The binder, a nanobody, covered a patch of helix, strand and loop on a CBS domain containing protein from Halobacteria. This surface was rich in acidic side chains, with small hydrophobic spots and exposed backbone between them.

Target sequence: MPVGTLAVDAVTARKNTPLPELVELMRTEDLGALVIVEADKPVGIVTDRDIAMAMADFQDLEAVTAKQVMSADPVTIHQDATACDLPATMAEGHVRRIPVVDDTGDLVGIATLDDVVATVGRMLEDIATVIESQSPEYEPTE

Starting nanobody: EVQLVESGGGVVQPGGSLRLSCVASRIGYILKQIAWYRQTPGNQRDWLATILKRGSAAYADSVKGRFTVSRDNAKNTVYLQMNSLRPEDTALYYCRDYLRDYWGQGTLVTVSS

In silico complex, binder last:
Amino acid sequence: MPVGTLAVDAVTARKNTPLPELVELMRTEDLGALVIVEADKPVGIVTDRDIAMAMADFQDLEAVTAKQVMSADPVTIHQDATACDLPATMAEGHVRRIPVVDDTGDLVGIATLDDVVATVGRMLEDIATVIESQSPEYEPTE
Amino acid sequence: EVQLVESGGGVVQPGGSLRLSCVASRIGYILKQIAWYRQTPGNQRDWLATILKRGSAAYADSVKGRFTVSRDNAKNTVYLQMNSLRPEDTALYYCRDYLRDYWGQGTLVTVSS
């Protein structure tokens, strides 16, 4: 199953997006991260933790932009990568959200750890169904 | 090359309402994450609202409760409904595509008695 089928639309901002706008975008979708883009390509990620740290590091928060608080050059994954590659890439990068890109490096969407967990959970549910149907002595618990 | 096109600006009395529209100049260009800004002479553009493709919206505090951004995906159009307009809302209003950083030329809104 390719990673592109797990990706959802990313909420994005630009390097020059001011901090107050970033906060409102995160609050509206209850998001933990925004993908920073330049010409359709992911160039950074801003997390809610980055915002919190910026409040300690900067005096004039209205003058702070995404470029100043983002993690630049984020780990990405290609839309044709396998679903098993996704949690491995997340673990290596210590991230719960990963921009998904196409062959040109253009942003296709974002994949999340929650989506990985949901996919694994569905697989386990299907496996359990097969096991129950092939075990006549076994009675499923209520 | 794509340019966004704003329309619906005009002159309105305080307390009045206007609805602005934002479309793409190229047929087939799908609007996704679109923001509205306004600008008065000599100042930077102020962010007002952003709408996502699925319809969720974020607002600047200065316009919450008075402005509503919406979209009609069948018409590939984004709207800004402005209610309870005040003289300080007089500005040139722009829409912006966040992904490609496309802007329009703006539509003028004048609120005067």

All structures and outcomes here were computed rather than measured, with a model scoring each interface. Residues are numbered sequentially along each chain, without an antibody numbering scheme.

At the start, the binder's CDR1 met the target's Thr12, CDR2 lay against Val11, Leu25, Thr28 and Glu29, and CDR3 reached Arg14, Glu21 and Asp40. Framework residues faced the target's Glu21 and Glu24.

The first round tried Gln33→Asn + Ser56→Lys. Gln33 had hydrogen-bonded to the side chain and backbone of the target's Thr12, and Ser56 to its Glu29. The variant ranked far worse than the starting design and could not be placed reliably on the target. Asparagine may have been too short to reach Thr12, or lysine too long for serine's place.

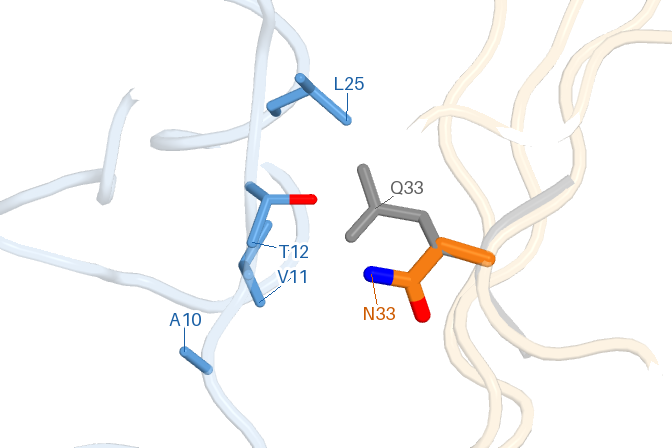
Gln33→Asn, overlaid on the earlier pose near the target's Val11 and Thr12, with the old side chain gray, the new one orange and target residues blue. These views use one predicted model apiece and draw its polar contacts as dashes; the discussion ignores those that don't recur across predictions.

Ser56→Asn + Tyr98→Asn changed the same serine and a CDR3 tyrosine that rested against the target's Ala13 and Glu21, hydrogen-bonding to Glu21 and, through its backbone, to Arg14. The pair was expected to reduce affinity greatly. No dependable pose emerged, though asparagine plausibly lacked the reach and surface of the ring.

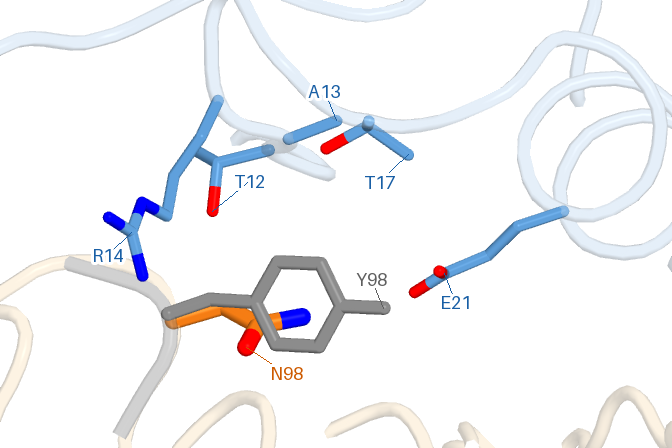
Tyr98→Asn beside the target's Ala13, Arg14 and Glu21.

Next came Leu52→Gly + Asp101→Tyr. Leu52 had nestled against the target's Val11 and Glu29, while Asp101 formed a salt bridge with its Arg14. This design was far inferior by the score, and its binding position was uncertain. Removing both a hydrophobic contact and a charge pair was probably too costly.

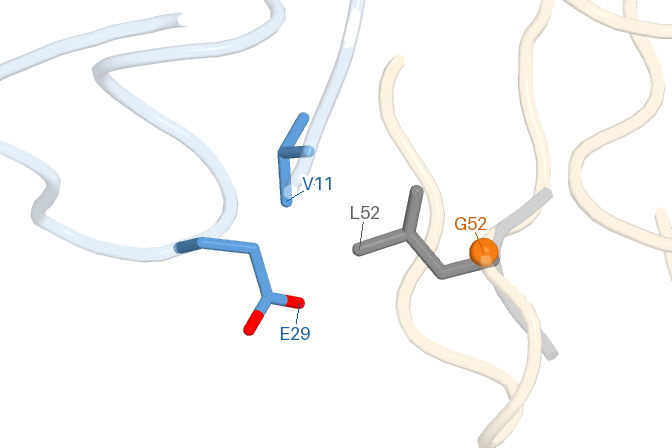
Leu52→Gly, overlaid on the earlier pose beside the target's Val11 and Glu29.

Ile30→Thr + Leu99→Gln combined a CDR1 residue that had no lasting target contact with a CDR3 leucine that touched the target's Val37 and bonded through its backbone to Arg14. The variant ranked better and became the best design so far. Thr30 still made no steady contact. Gln99 kept the Arg14 bond and gained hydrogen bonds to the target's Thr12 and, backbone to backbone, Asp40. These may have outweighed the loss of the Val37 contact and of a bond from the binder's Ala57 to the target's Thr28, although neither edit was tested alone.

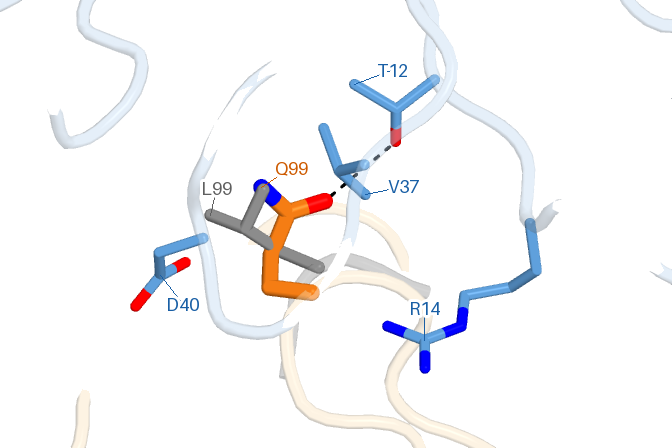
Leu99→Gln among the target's Thr12, Arg14, Val37 and Asp40.

On that design, Tyr59→Trp + Gln99→Gly replaced a tyrosine that only grazed the target's Glu24, along with the glutamine just introduced. The edits were expected to enhance affinity, and both were carried into the new best design so far. Trp59 still only brushed Glu24. Gly99 gave up the Thr12 bond, but its backbone now bonded to the target's Ala39 as well as Arg14 and Asp40. Glycine's flexibility may have let the loop settle against the target's backbone, though a contribution from tryptophan could not be excluded.

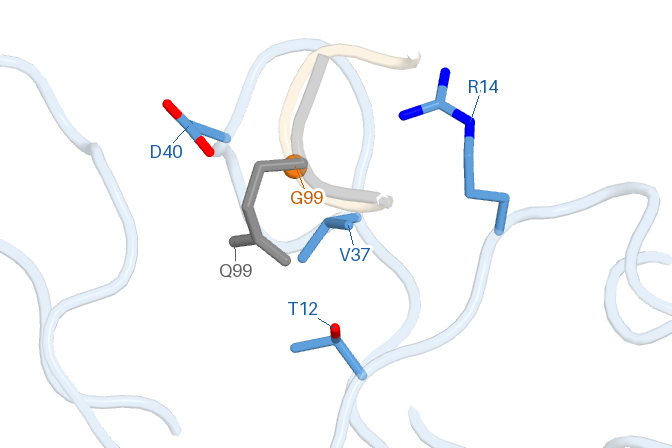
Gln99→Gly near the target's Thr12, Arg14 and Asp40.

In Arg96→Ala + Tyr98→Val, the binder gave up an arginine lying near the like-charged Arg14 of the target, and the tyrosine bonded to its Glu21. The result ranked worse than the best design so far. Ala96 made no steady contact, and Val98 still touched Ala13 but could not bond to Glu21. The binder's Trp47 picked up a bond to Glu21, while Gly99 lost its bond to Arg14. Any relief of repulsion apparently failed to cover the losses.

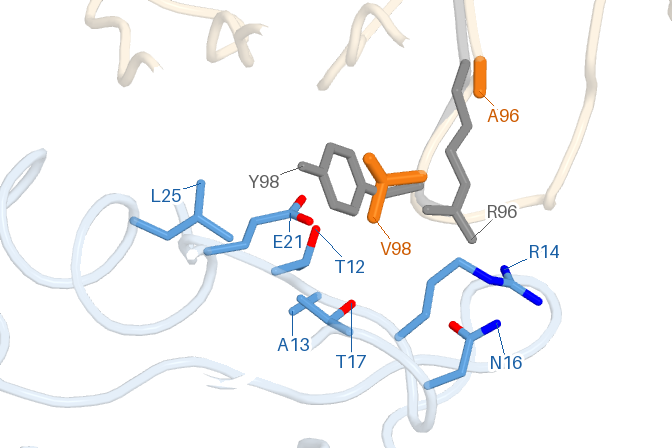
Tyr98→Val + Arg96→Ala near the target's Ala13, Arg14 and Glu21.

The following round, Ser56→Thr + Tyr98→Asn, altered the residues that hydrogen-bonded to the target's Glu29 and Glu21. It was inferior by the score. Thr56 leaned on the target's Thr28 instead, and Asn98 bonded to Thr12. Both original glutamate bonds were gone, and the new contacts seemed to be poor substitutes.

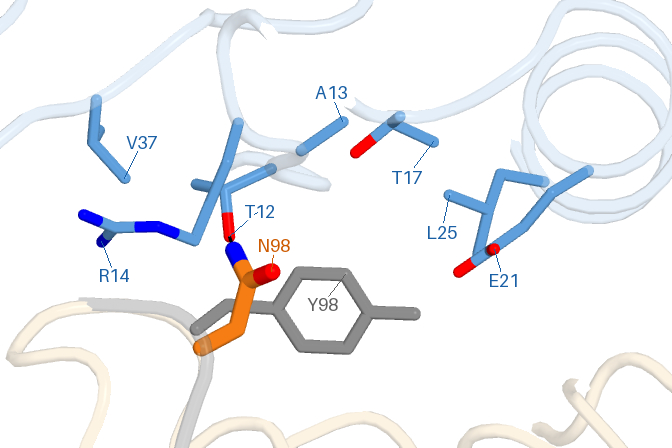
Tyr98→Asn among the target's Thr12, Ala13, Arg14 and Glu21.

Leu52→His + Tyr98→Thr exchanged the leucine against the target's Val11 and the tyrosine spanning its Ala13 and Glu21. A large reduction in affinity was expected, and the model found no convincing pose. A polar ring may have suited Val11 poorly, and threonine was probably too short to reach Glu21.

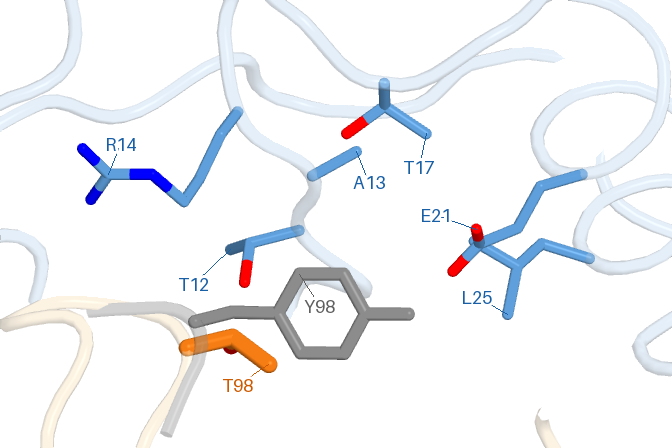
Tyr98→Thr beside the target's Ala13, Arg14 and Glu21.

Leu52→Pro + Gly99→Leu changed that leucine again, plus the glycine bonded to the target's Arg14, Ala39 and Asp40. The design ranked far worse, with no trustworthy placement. Since the starting design had accommodated leucine at 99, suspicion fell more on proline, which restricts the backbone and could have distorted CDR2.

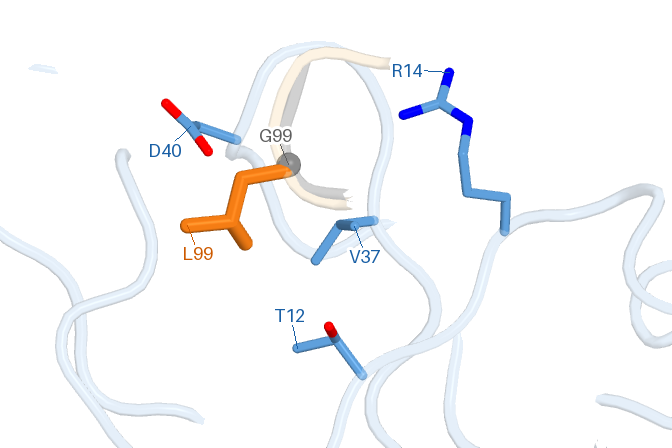
Gly99→Leu, overlaid on the earlier pose near the target's Arg14, Val37 and Asp40.

Arg54→Asp + Arg96→Tyr removed two positive charges. Arg54, initially paired with the target's Glu29, by now formed a salt bridge with its Asp9, and Arg96 sat near its Arg14. The edits were expected to reduce affinity. Asp54 ended up close to Glu29, likely turning attraction into repulsion. Tyr96 lay against Arg14, but the binder's Tyr98 and Gly99 lost their backbone bonds to that residue.

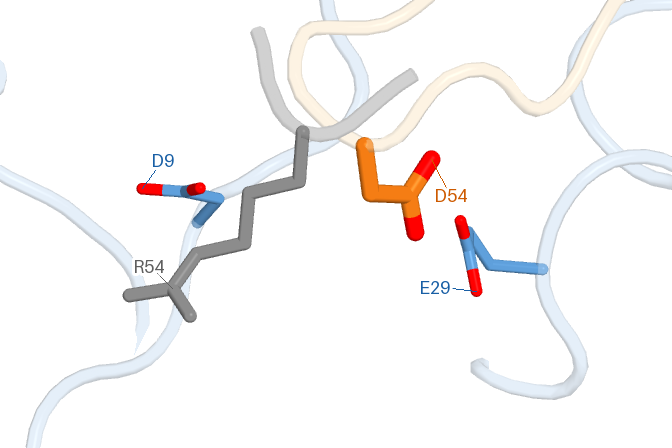
Arg54→Asp with the target's Asp9 and Glu29.

Arg100→Lys + Asp101→Glu preserved both charges. Arg100 had lain against the target's Ala39 and formed salt bridges with Asp40 and Asp106, while Asp101 paired with its Arg14. The variant was far inferior by the score. Lys100 kept Asp40 but lost Asp106, and Glu101 retained its salt bridge. The backbone bond to Arg14 passed from Gly99 to Lys100, hinting at a shifted loop. Side-chain shape seemed to matter here as well as charge.

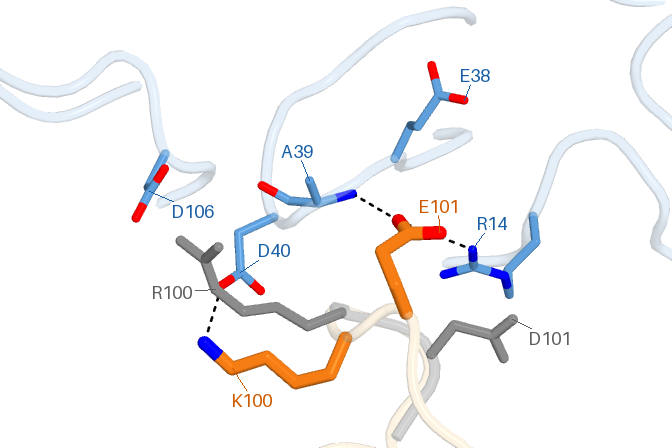
Arg100→Lys + Asp101→Glu near the target's Arg14, Ala39, Asp40 and Asp106.

Ser56→Glu + Arg100→Lys revisited the serine bonded to the target's Glu29 and the arginine bridging its Asp40 and Asp106. This ranked worse. Lys100 held both salt bridges but no longer touched Ala39. Glu56 merely skimmed the target's Thr28, and the binder's Arg54 lost Asp9. An added acid probably suited this acidic region poorly.

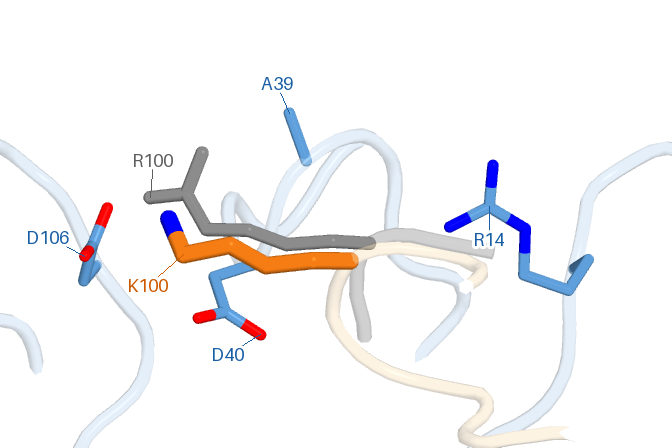
Arg100→Lys with the target's Ala39, Asp40 and Asp106.

With Ala58→Val + Gly99→Arg, larger side chains replaced an alanine against the target's Glu24 and the glycine along its Ala39 and Asp40. Affinity was expected to fall sharply. Val58 additionally touched the target's Thr28, and Arg99 gained a salt bridge with Asp40 and contact with Leu107, while losing the Ala39 bond. Meanwhile the binder's Leu52 and Ser56 came away from Glu29, and Arg54 from Asp9. The added bulk may have displaced CDR2, costing more than the new contacts returned.

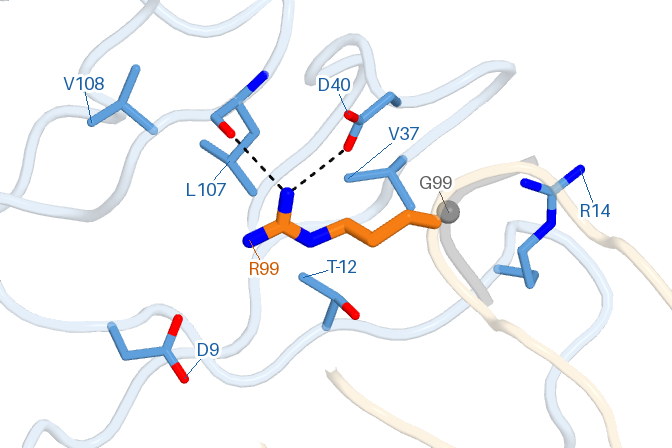
Gly99→Arg near the target's Arg14, Asp40 and Leu107.

Gly99→Arg + Arg100→Lys altered the neighbors that both engaged the target's Ala39 and Asp40. The design was inferior by the score. Arg99 again reached Asp40 and Leu107, Lys100 kept a salt bridge only with Asp106, and neither held Ala39. Losing that close fit may have mattered, as may the renewed loss of the bridge from the binder's Arg54 to the target's Asp9.

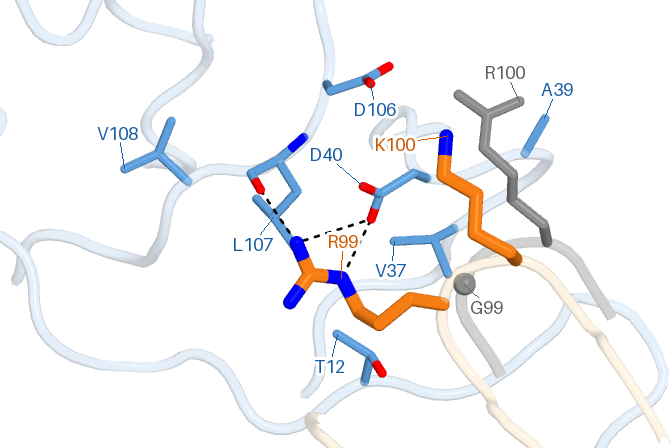
Gly99→Arg + Arg100→Lys among the target's Ala39, Asp40, Asp106 and Leu107.

Lys53→Glu + Asp101→Arg reversed the charges of residues that formed salt bridges with the target's Asp9 and Arg14, respectively. The variant ranked far worse and lacked a reliable pose. Each edit would have set like charges face to face, a likely explanation.

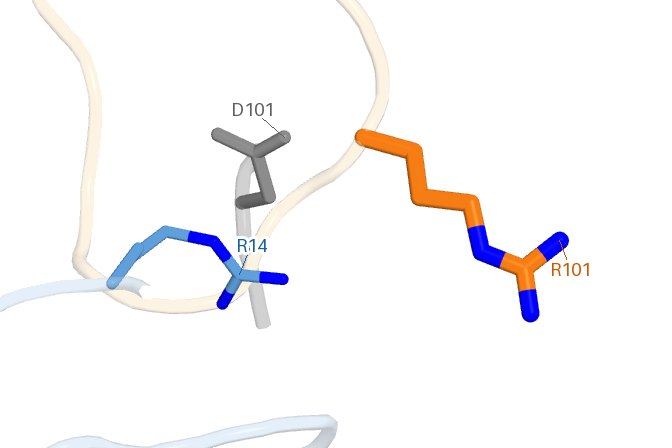
Asp101→Arg, overlaid on the earlier pose beside the target's Arg14.

The best design overall came from the fifth round and carried Ile30→Thr + Tyr59→Trp + Leu99→Gly. It ranked far better than the start, with moderate confidence in its predicted interface.

Final sequence: EVQLVESGGGVVQPGGSLRLSCVASRIGYTLKQIAWYRQTPGNQRDWLATILKRGSAAWADSVKGRFTVSRDNAKNTVYLQMNSLRPEDTALYYCRDYGRDYWGQGTLVTVSS

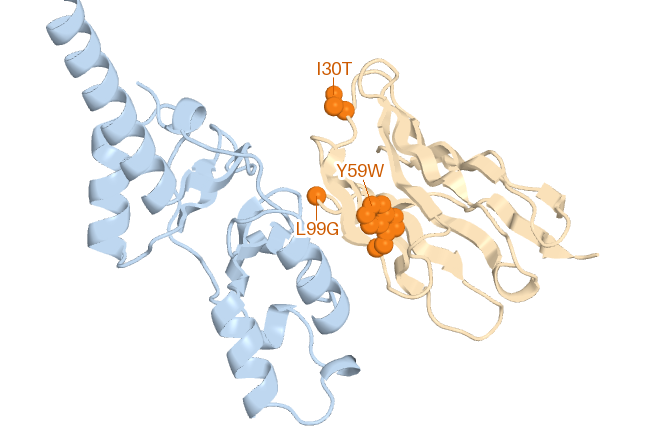
The final complex, with the target pale blue, the binder pale orange and side chains that differ from the start as orange spheres.

Because edits came in pairs, the preferences at single positions remained inferences. In CDR3, the predictions favored a tyrosine at 98 to reach the target's Glu21, a glycine at 99 for backbone bonding to Arg14, Ala39 and Asp40, an arginine at 100 for Asp40 and Asp106, and a short acid at 101 for Arg14. In CDR2, they favored a hydrophobic leucine at 52 against the target's Val11, positive charges at 53 and 54 toward Asp9, a small alanine at 58, and a serine at 56 to bond with Glu29. The binder's Gln33 held the target's Thr12, while Tyr37, Trp47 and Thr50, never edited, covered its Glu21, Glu24 and Leu25. Thr30 and Trp59 were retained without a clear role in contact.

The predictions disfavored acids in CDR2, replacing Leu52, shrinking Tyr98 and adding bulk at 58 or 99. Even charge-preserving swaps at 100 and 101 appeared only in lower-ranking designs, and extra contacts at one loop did not help when another loop lost its hold.